Engineer: The target is bacterial small ribosomal subunit protein uS8: MMTDPIADMLTRIRNAAKVRKPDLTLPYSRMKLSIAQILVQEGFIAAVETRGENIKKELRLVLKYDGRESTIHGVSRVSTPGRRVYIGYKEIPQVRSGYGVAILSTPSGIMSGAQARKQKVGGELLCEVY

The starting minibinder is: HNHEGMTREEKRERLAQLAQEIVFLYNLIKFYGNRAANGDFDDDDRQELIKYIRDFFEKLEEFQELLQQLQ

Predicted starting complex, target first:
Amino acid sequence: MMTDPIADMLTRIRNAAKVRKPDLTLPYSRMKLSIAQILVQEGFIAAVETRGENIKKELRLVLKYDGRESTIHGVSRVSTPGRRVYIGYKEIPQVRSGYGVAILSTPSGIMSGAQARKQKVGGELLCEVY
Amino acid sequence: HNHEGMTREEKRERLAQLAQEIVFLYNLIKFYGNRAANGDFDDDDRQELIKYIRDFFEKLEEFQELLQQLQ
Repeated sequence: MMTDPIADMLTRIRNAAKVRKPDLTLPYSRMKLSIAQILVQEGFIAAVETRGENIKKELRLVLKYDGRESTIHGVSRVSTPGRRVYIGYKEIPQVRSGYGVAILSTPSGIMSGAQARKQKVGGELLCEVY
Repeated sequence: HNHEGMTREEKRERLAQLAQEIVFLYNLIKFYGNRAANGDFDDDDRQELIKYIRDFFEKLEEFQELLQQLQ
């Protein structure tokens, strides 16, 4: 049983990027789609696609590389089931001097740290990608 | 919840932090609850809602305990 689907997603992305796969496939969830869409918007992956229906529904993430290097250099699972991290919008970190992205779960949906700061909403700091 | 060795000021700071987190949790529970009511609610959403509800009540209990200690 998977107790941290976000950590699983991030681990799979990191592993696929490490071996330079062109893409990867994950079981679908709205949460994972939302995170993947932020990664597309921020330029860390090339695309996200939804495939299939019902229990066979999947996400396909198309990875992005700059020459031989992945655009994703690292991922960090910040809030975990064992230690939840809740922050106000003023406390949202600037990831890697602005080269990375913070991803939050907020009452207005899952969004980037930049979007959360602009909307002046806080929430759970899910992860950081850089 | 272990508050041994905390000053009154430290307890007040913790109360303020808890209040902020409780409000975040209440609104997150409402968000996922609306998603459930609209039939747009998968297993990952369910797991998050359950965790937010558990966290909400745990922090509310700690808030009440600290408030009583400051009386």

Analyst: Every structure and outcome here is a computed prediction, not a laboratory measurement.

Engineer: The first round edits the binder with E48K. Is that a predicted improvement or regression over the starting design, our template?

Analyst: A large regression. E48, in the binder's second helix, rests against target M31 near the like-charged E124. Lysine might seem a better match for that acid, but the variant has no reliable pose, so the contacts cannot explain the loss.

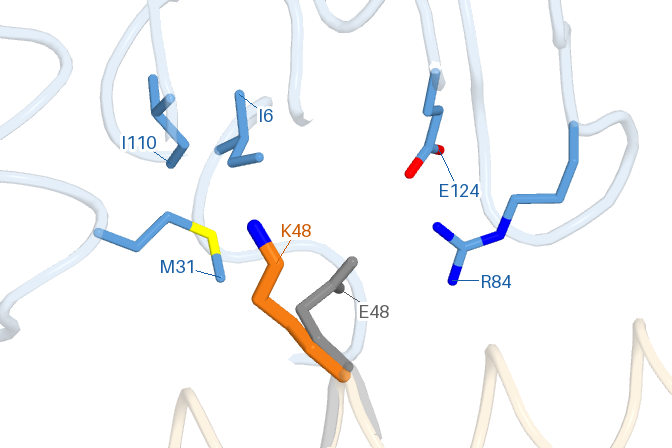
E48K laid onto the earlier design's pose near target M31, R84 and E124, with the old side chain gray, the new one orange and target residues blue. These views use one predicted model apiece and draw its polar contacts as dashes; the text counts only contacts that most of the models share.

Engineer: How should F31L rank against the template in predicted binding?

Analyst: Level with it, so F31 stays. Its ring, in the binder's first helix, lies against target P107 and G109. Leucine only grazes that loop, while binder D44 picks up target M31. The ring appears dispensable.

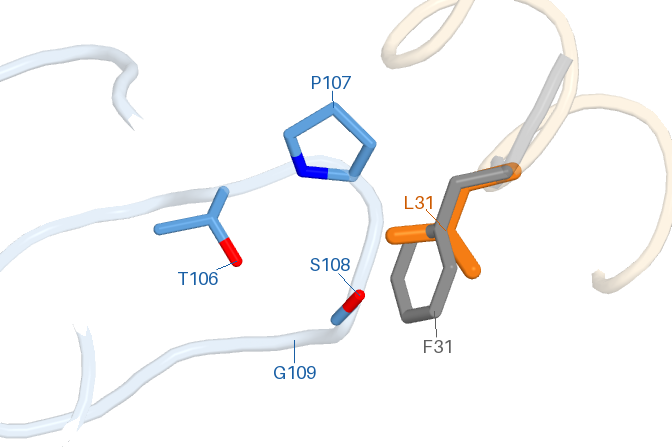
F31L beside target T106, P107, S108 and G109.

Engineer: Is L28H likely to reinforce the interaction?

Analyst: No, it likely undermines it severely. Binder L28, in the first helix, presses on target T106 and P107, and with histidine the model finds no convincing placement. A polar ring probably suits this patch poorly.

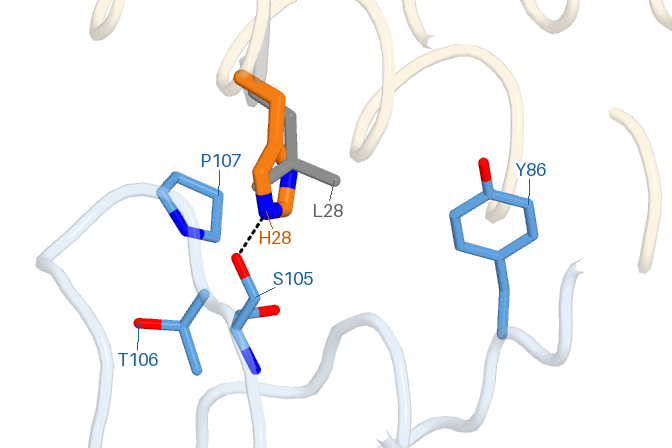
L28H near target Y86, S105, T106 and P107.

Engineer: Would L28A disrupt binding?

Analyst: Yes, badly, according to the prediction. The binder again lacks a dependable pose. Alanine is nonpolar but probably too short to reach target T106 and P107, suggesting that size matters too.

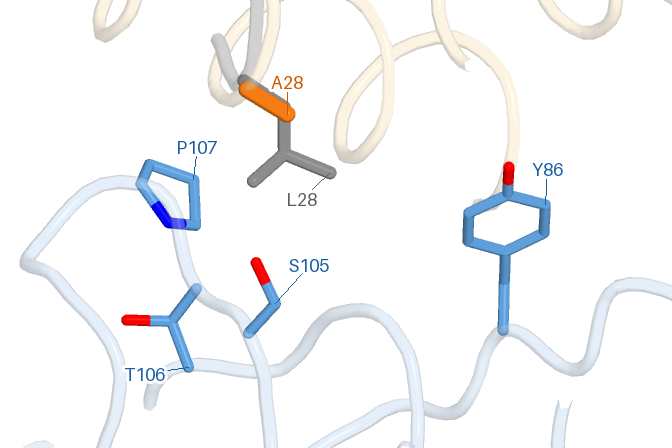
L28A laid onto the earlier design's pose near target Y86, T106 and P107.

Engineer: True or false: E21W and the template are expected to bind about equally?

Analyst: False; the variant is predicted to bind worse. Binder E21, in the first helix, leans on target Y86. Tryptophan keeps that contact and adds a hydrogen bond to the Y86 backbone, but binder K59 loses touch with Y86. The bulky ring may disturb the packing around that tyrosine.

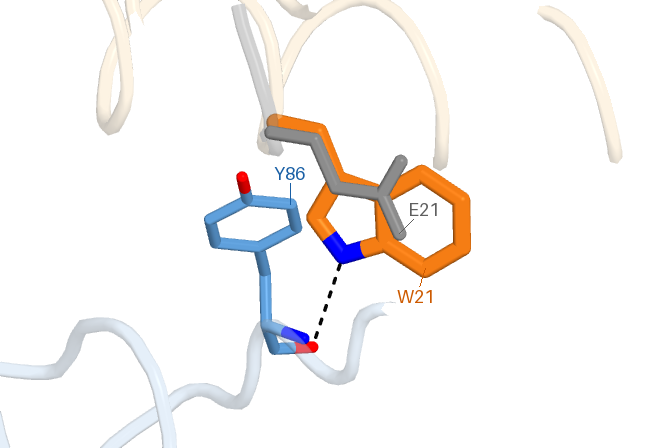
E21W beside target Y86.

Engineer: Does K51M enhance predicted binding?

Analyst: Yes, and it becomes the template. Binder K51, in the second helix, puts a positive charge against target R84. Methionine still contacts R84 and also reaches target M2, plausibly keeping useful packing without the repulsion. Elsewhere, binder Y32 gains a hydrogen bond to target S105, binder Q47 gains one to the backbone of target T3, and binder Y52 meets target Y86.

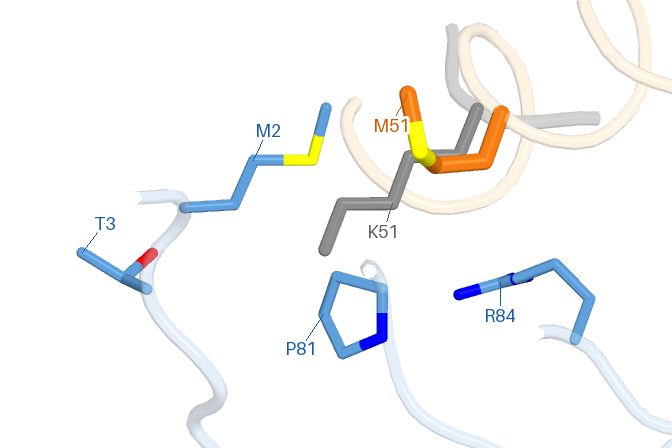
K51M among target M2, T3, P81 and R84.

Engineer: Is D42P a predicted improvement or regression over this template?

Analyst: A large regression. D42, in the loop between the binder's helices, touches target S29 and hydrogen-bonds to the backbone of target R30. Proline holds no lasting contact, and binder D44, Q47 and D55 lose interactions with target P5, T3 and R84, respectively. Reshaping this loop may unsettle the second helix.

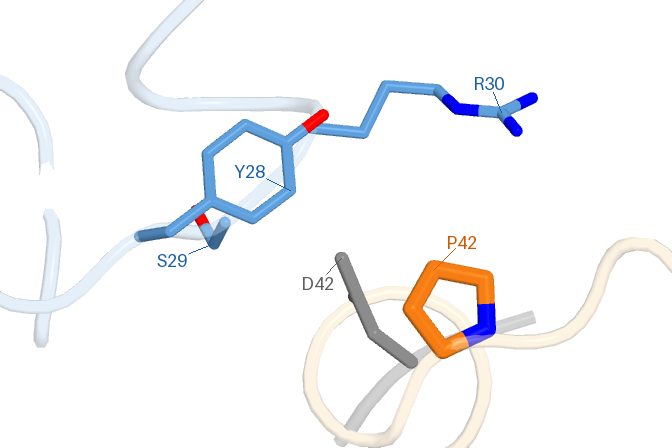
D42P near target Y28, S29 and R30.

Engineer: Where should L25P rank in modelled binding?

Analyst: Far below the template. Binder L25 lies against target Y86 from within the first helix, and the variant yields no trustworthy pose. Proline likely sacrifices that packing and may distort the helix as well.

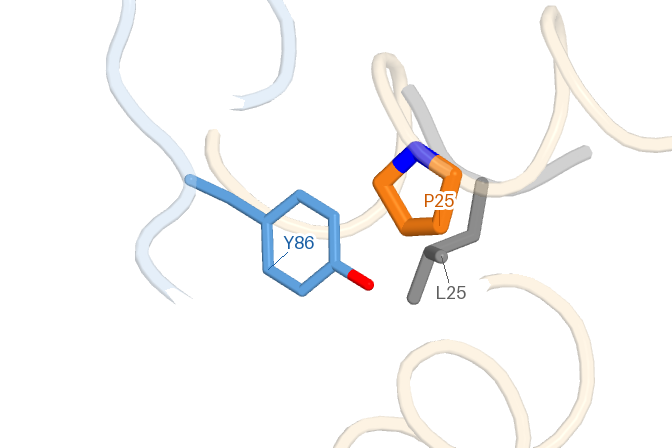
L25P laid onto the earlier design's pose beside target Y86.

Engineer: Is F24H likely to reinforce the interaction?

Analyst: No, it likely leaves it as is, and the template stands. Binder F24, in the first helix, spans target Y86, I87, G88, G122 and G123; histidine keeps only Y86 and I87. Binder L28 trades target P107 for Y86, binder Y52 gains contact with target E124, and binder D55 loses its salt bridge to target R84. Phenylalanine's broad coverage seems unnecessary.

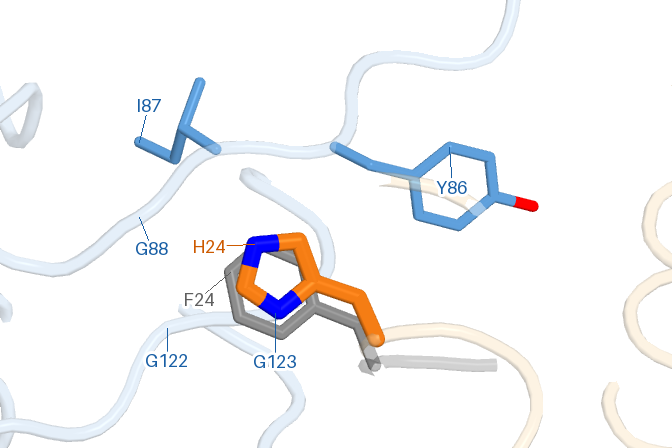
F24H near target Y86, I87, G88, G122 and G123.

Engineer: Would D55A disrupt binding?

Analyst: Yes, the predicted disruption is severe, with no credible pose. Binder D55, in the second helix, forms a salt bridge with target R84 and both touches and hydrogen-bonds to target Y86. Alanine can make neither polar interaction. Since F24H tolerates losing the bridge, the link to Y86 may matter more.

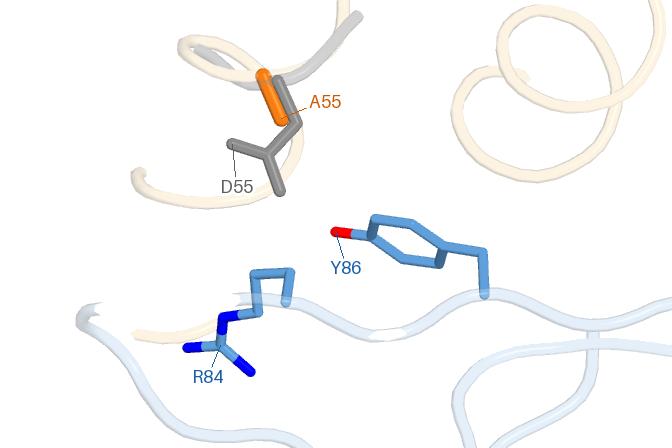
D55A beside target R84 and Y86.

Engineer: True or false: E48D and the template should bind about equally?

Analyst: False; the variant is predicted to bind far worse. In this template, binder E48 contacts target M31 and pairs with target R84, still near target E124. Aspartate keeps the charge, yet the binder finds no settled position. The shorter side chain may hold that charge awkwardly while offering M31 less nonpolar surface.

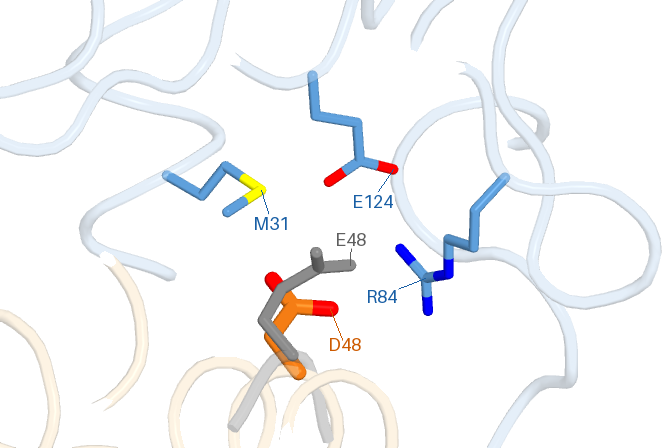
E48D among target M31, R84 and E124.

Engineer: Does F24V enhance predicted binding?

Analyst: Yes, so it joins K51M in the template. Valine touches only target Y86 and G123, giving up I87, G88 and G122. Binder Q20 gains a hydrogen bond to target E91, and binder L28 and F31 reach target Y86 and S108, respectively, although the bridge from binder D55 to target R84 goes. A compact nonpolar side chain may let the first helix seat better.

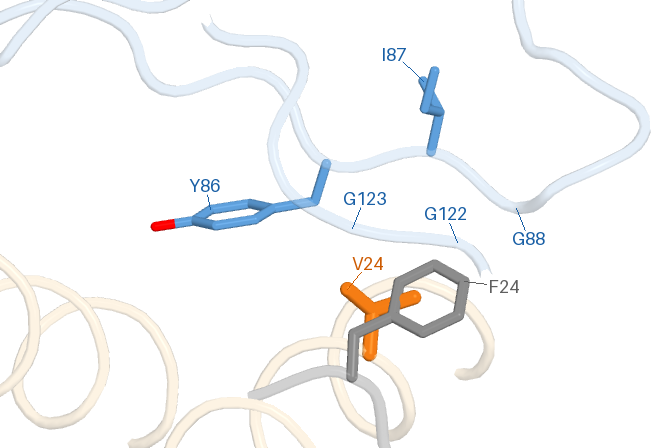
F24V near target Y86, I87, G88, G122 and G123.

Engineer: In modelled binding, is L25Y an improvement or a regression?

Analyst: A large regression. Leucine's contact with target Y86 gives way to an uncertain pose. Tyrosine may be too bulky here; together with proline, it suggests that this spot needs a leucine-like fit.

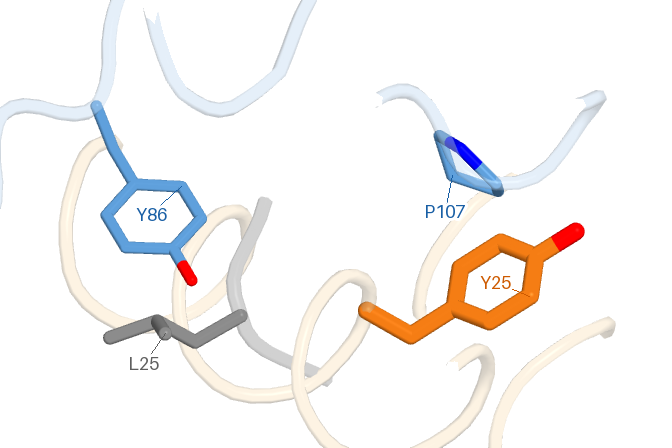
L25Y near target Y86 and P107.

Engineer: How should L28N rank in predicted binding?

Analyst: Far below the template. Binder L28 now nestles against target Y86, T106 and P107, whereas asparagine gives no reliable pose. It is near leucine in size but polar, which supports a need for hydrophobic packing.

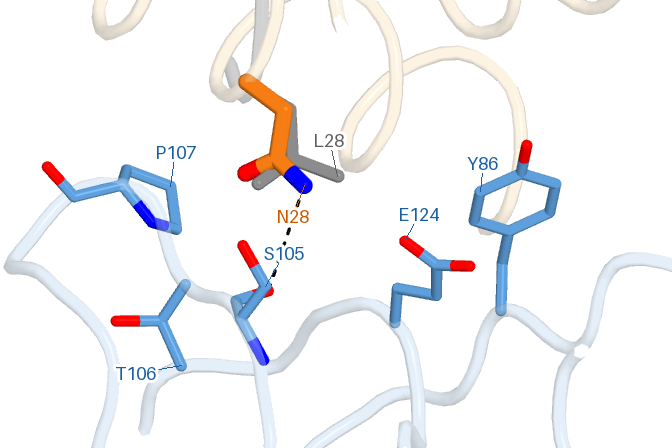
L28N among target Y86, S105, T106, P107 and E124.

Engineer: Is E48A likely to reinforce the interaction?

Analyst: Yes, likely so, and it enters the template. Alanine keeps the contact with target M31 and removes the acid near target E124. Its own bridge to target R84 disappears, but binder D55 now touches R84 and regains its bridge. Given the lysine and aspartate results, this spot seems to prefer a small, uncharged side chain.

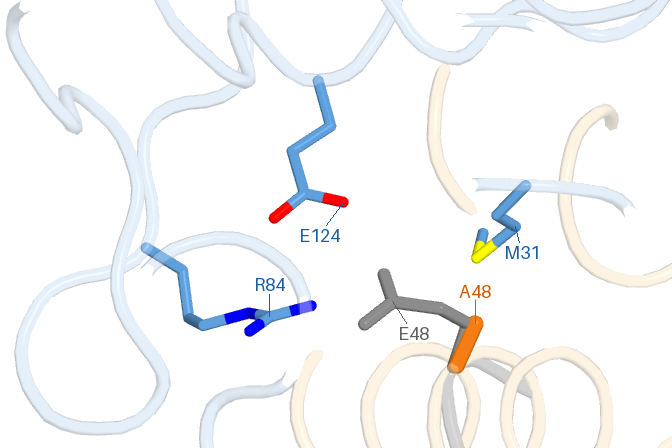
E48A among target M31, R84 and E124.

Engineer: Would L28I disrupt binding?

Analyst: Yes, predicted binding weakens, though less drastically than with the other edits here. Isoleucine keeps target T106 and P107 but misses Y86. Binder V24 also loses Y86, and binder Y32 loses its hydrogen bond to target S105. Branching closer to the backbone probably changes the fit, so L28 stays.

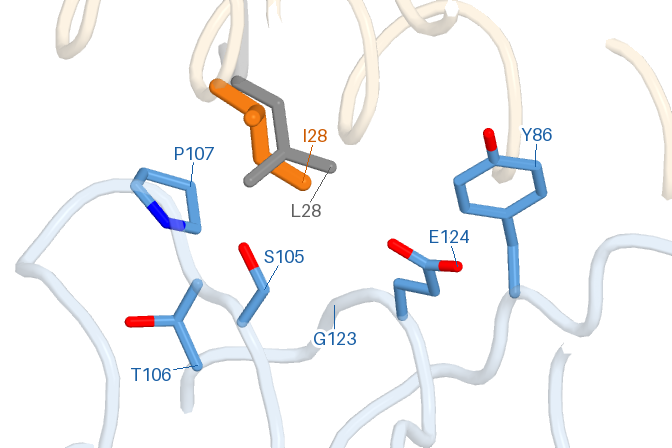
L28I among target Y86, S105, T106, P107, G123 and E124.

Engineer: Which design is best overall?

Analyst: F24V+E48A+K51M, with a confidently modelled interface and far better predicted binding than the start: HNHEGMTREEKRERLAQLAQEIVVLYNLIKFYGNRAANGDFDDDDRQALIMYIRDFFEKLEEFQELLQQLQ

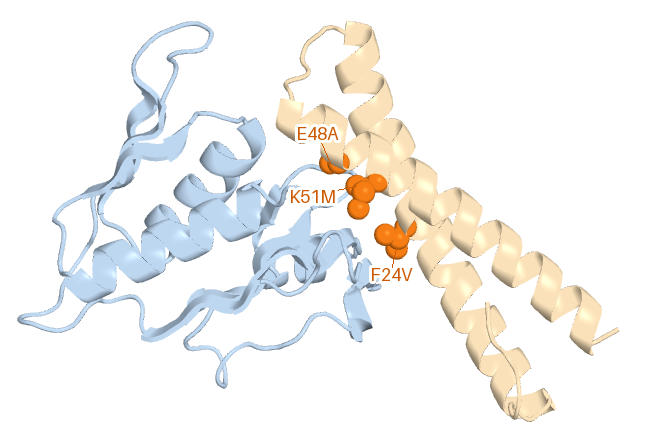
The whole final complex, with the target pale blue, the binder pale orange and side chains that differ from the start as orange spheres.

Engineer: What does this target want from a binder?

Analyst: The predictions favor closely fitted nonpolar packing around target Y86, T106 and P107: leucines at binder positions 25 and 28, and a compact valine at 24. Position 31 accepts phenylalanine or leucine. Near target M31, R84 and E124, they favor uncharged side chains, with alanine at binder position 48 and methionine at 51.

They also favor keeping binder D55 against target R84 and Y86, and binder D42 against target S29 and R30. Binder Y32 and Y52 supply hydrogen bonds to target S105, though neither is tested by an edit.

The changes to avoid in the binder are proline at 25 or 42, large aromatics at 21 or 25, charge at 48, a positive charge at 51, alanine at 55, and polar, undersized or differently branched side chains at 28.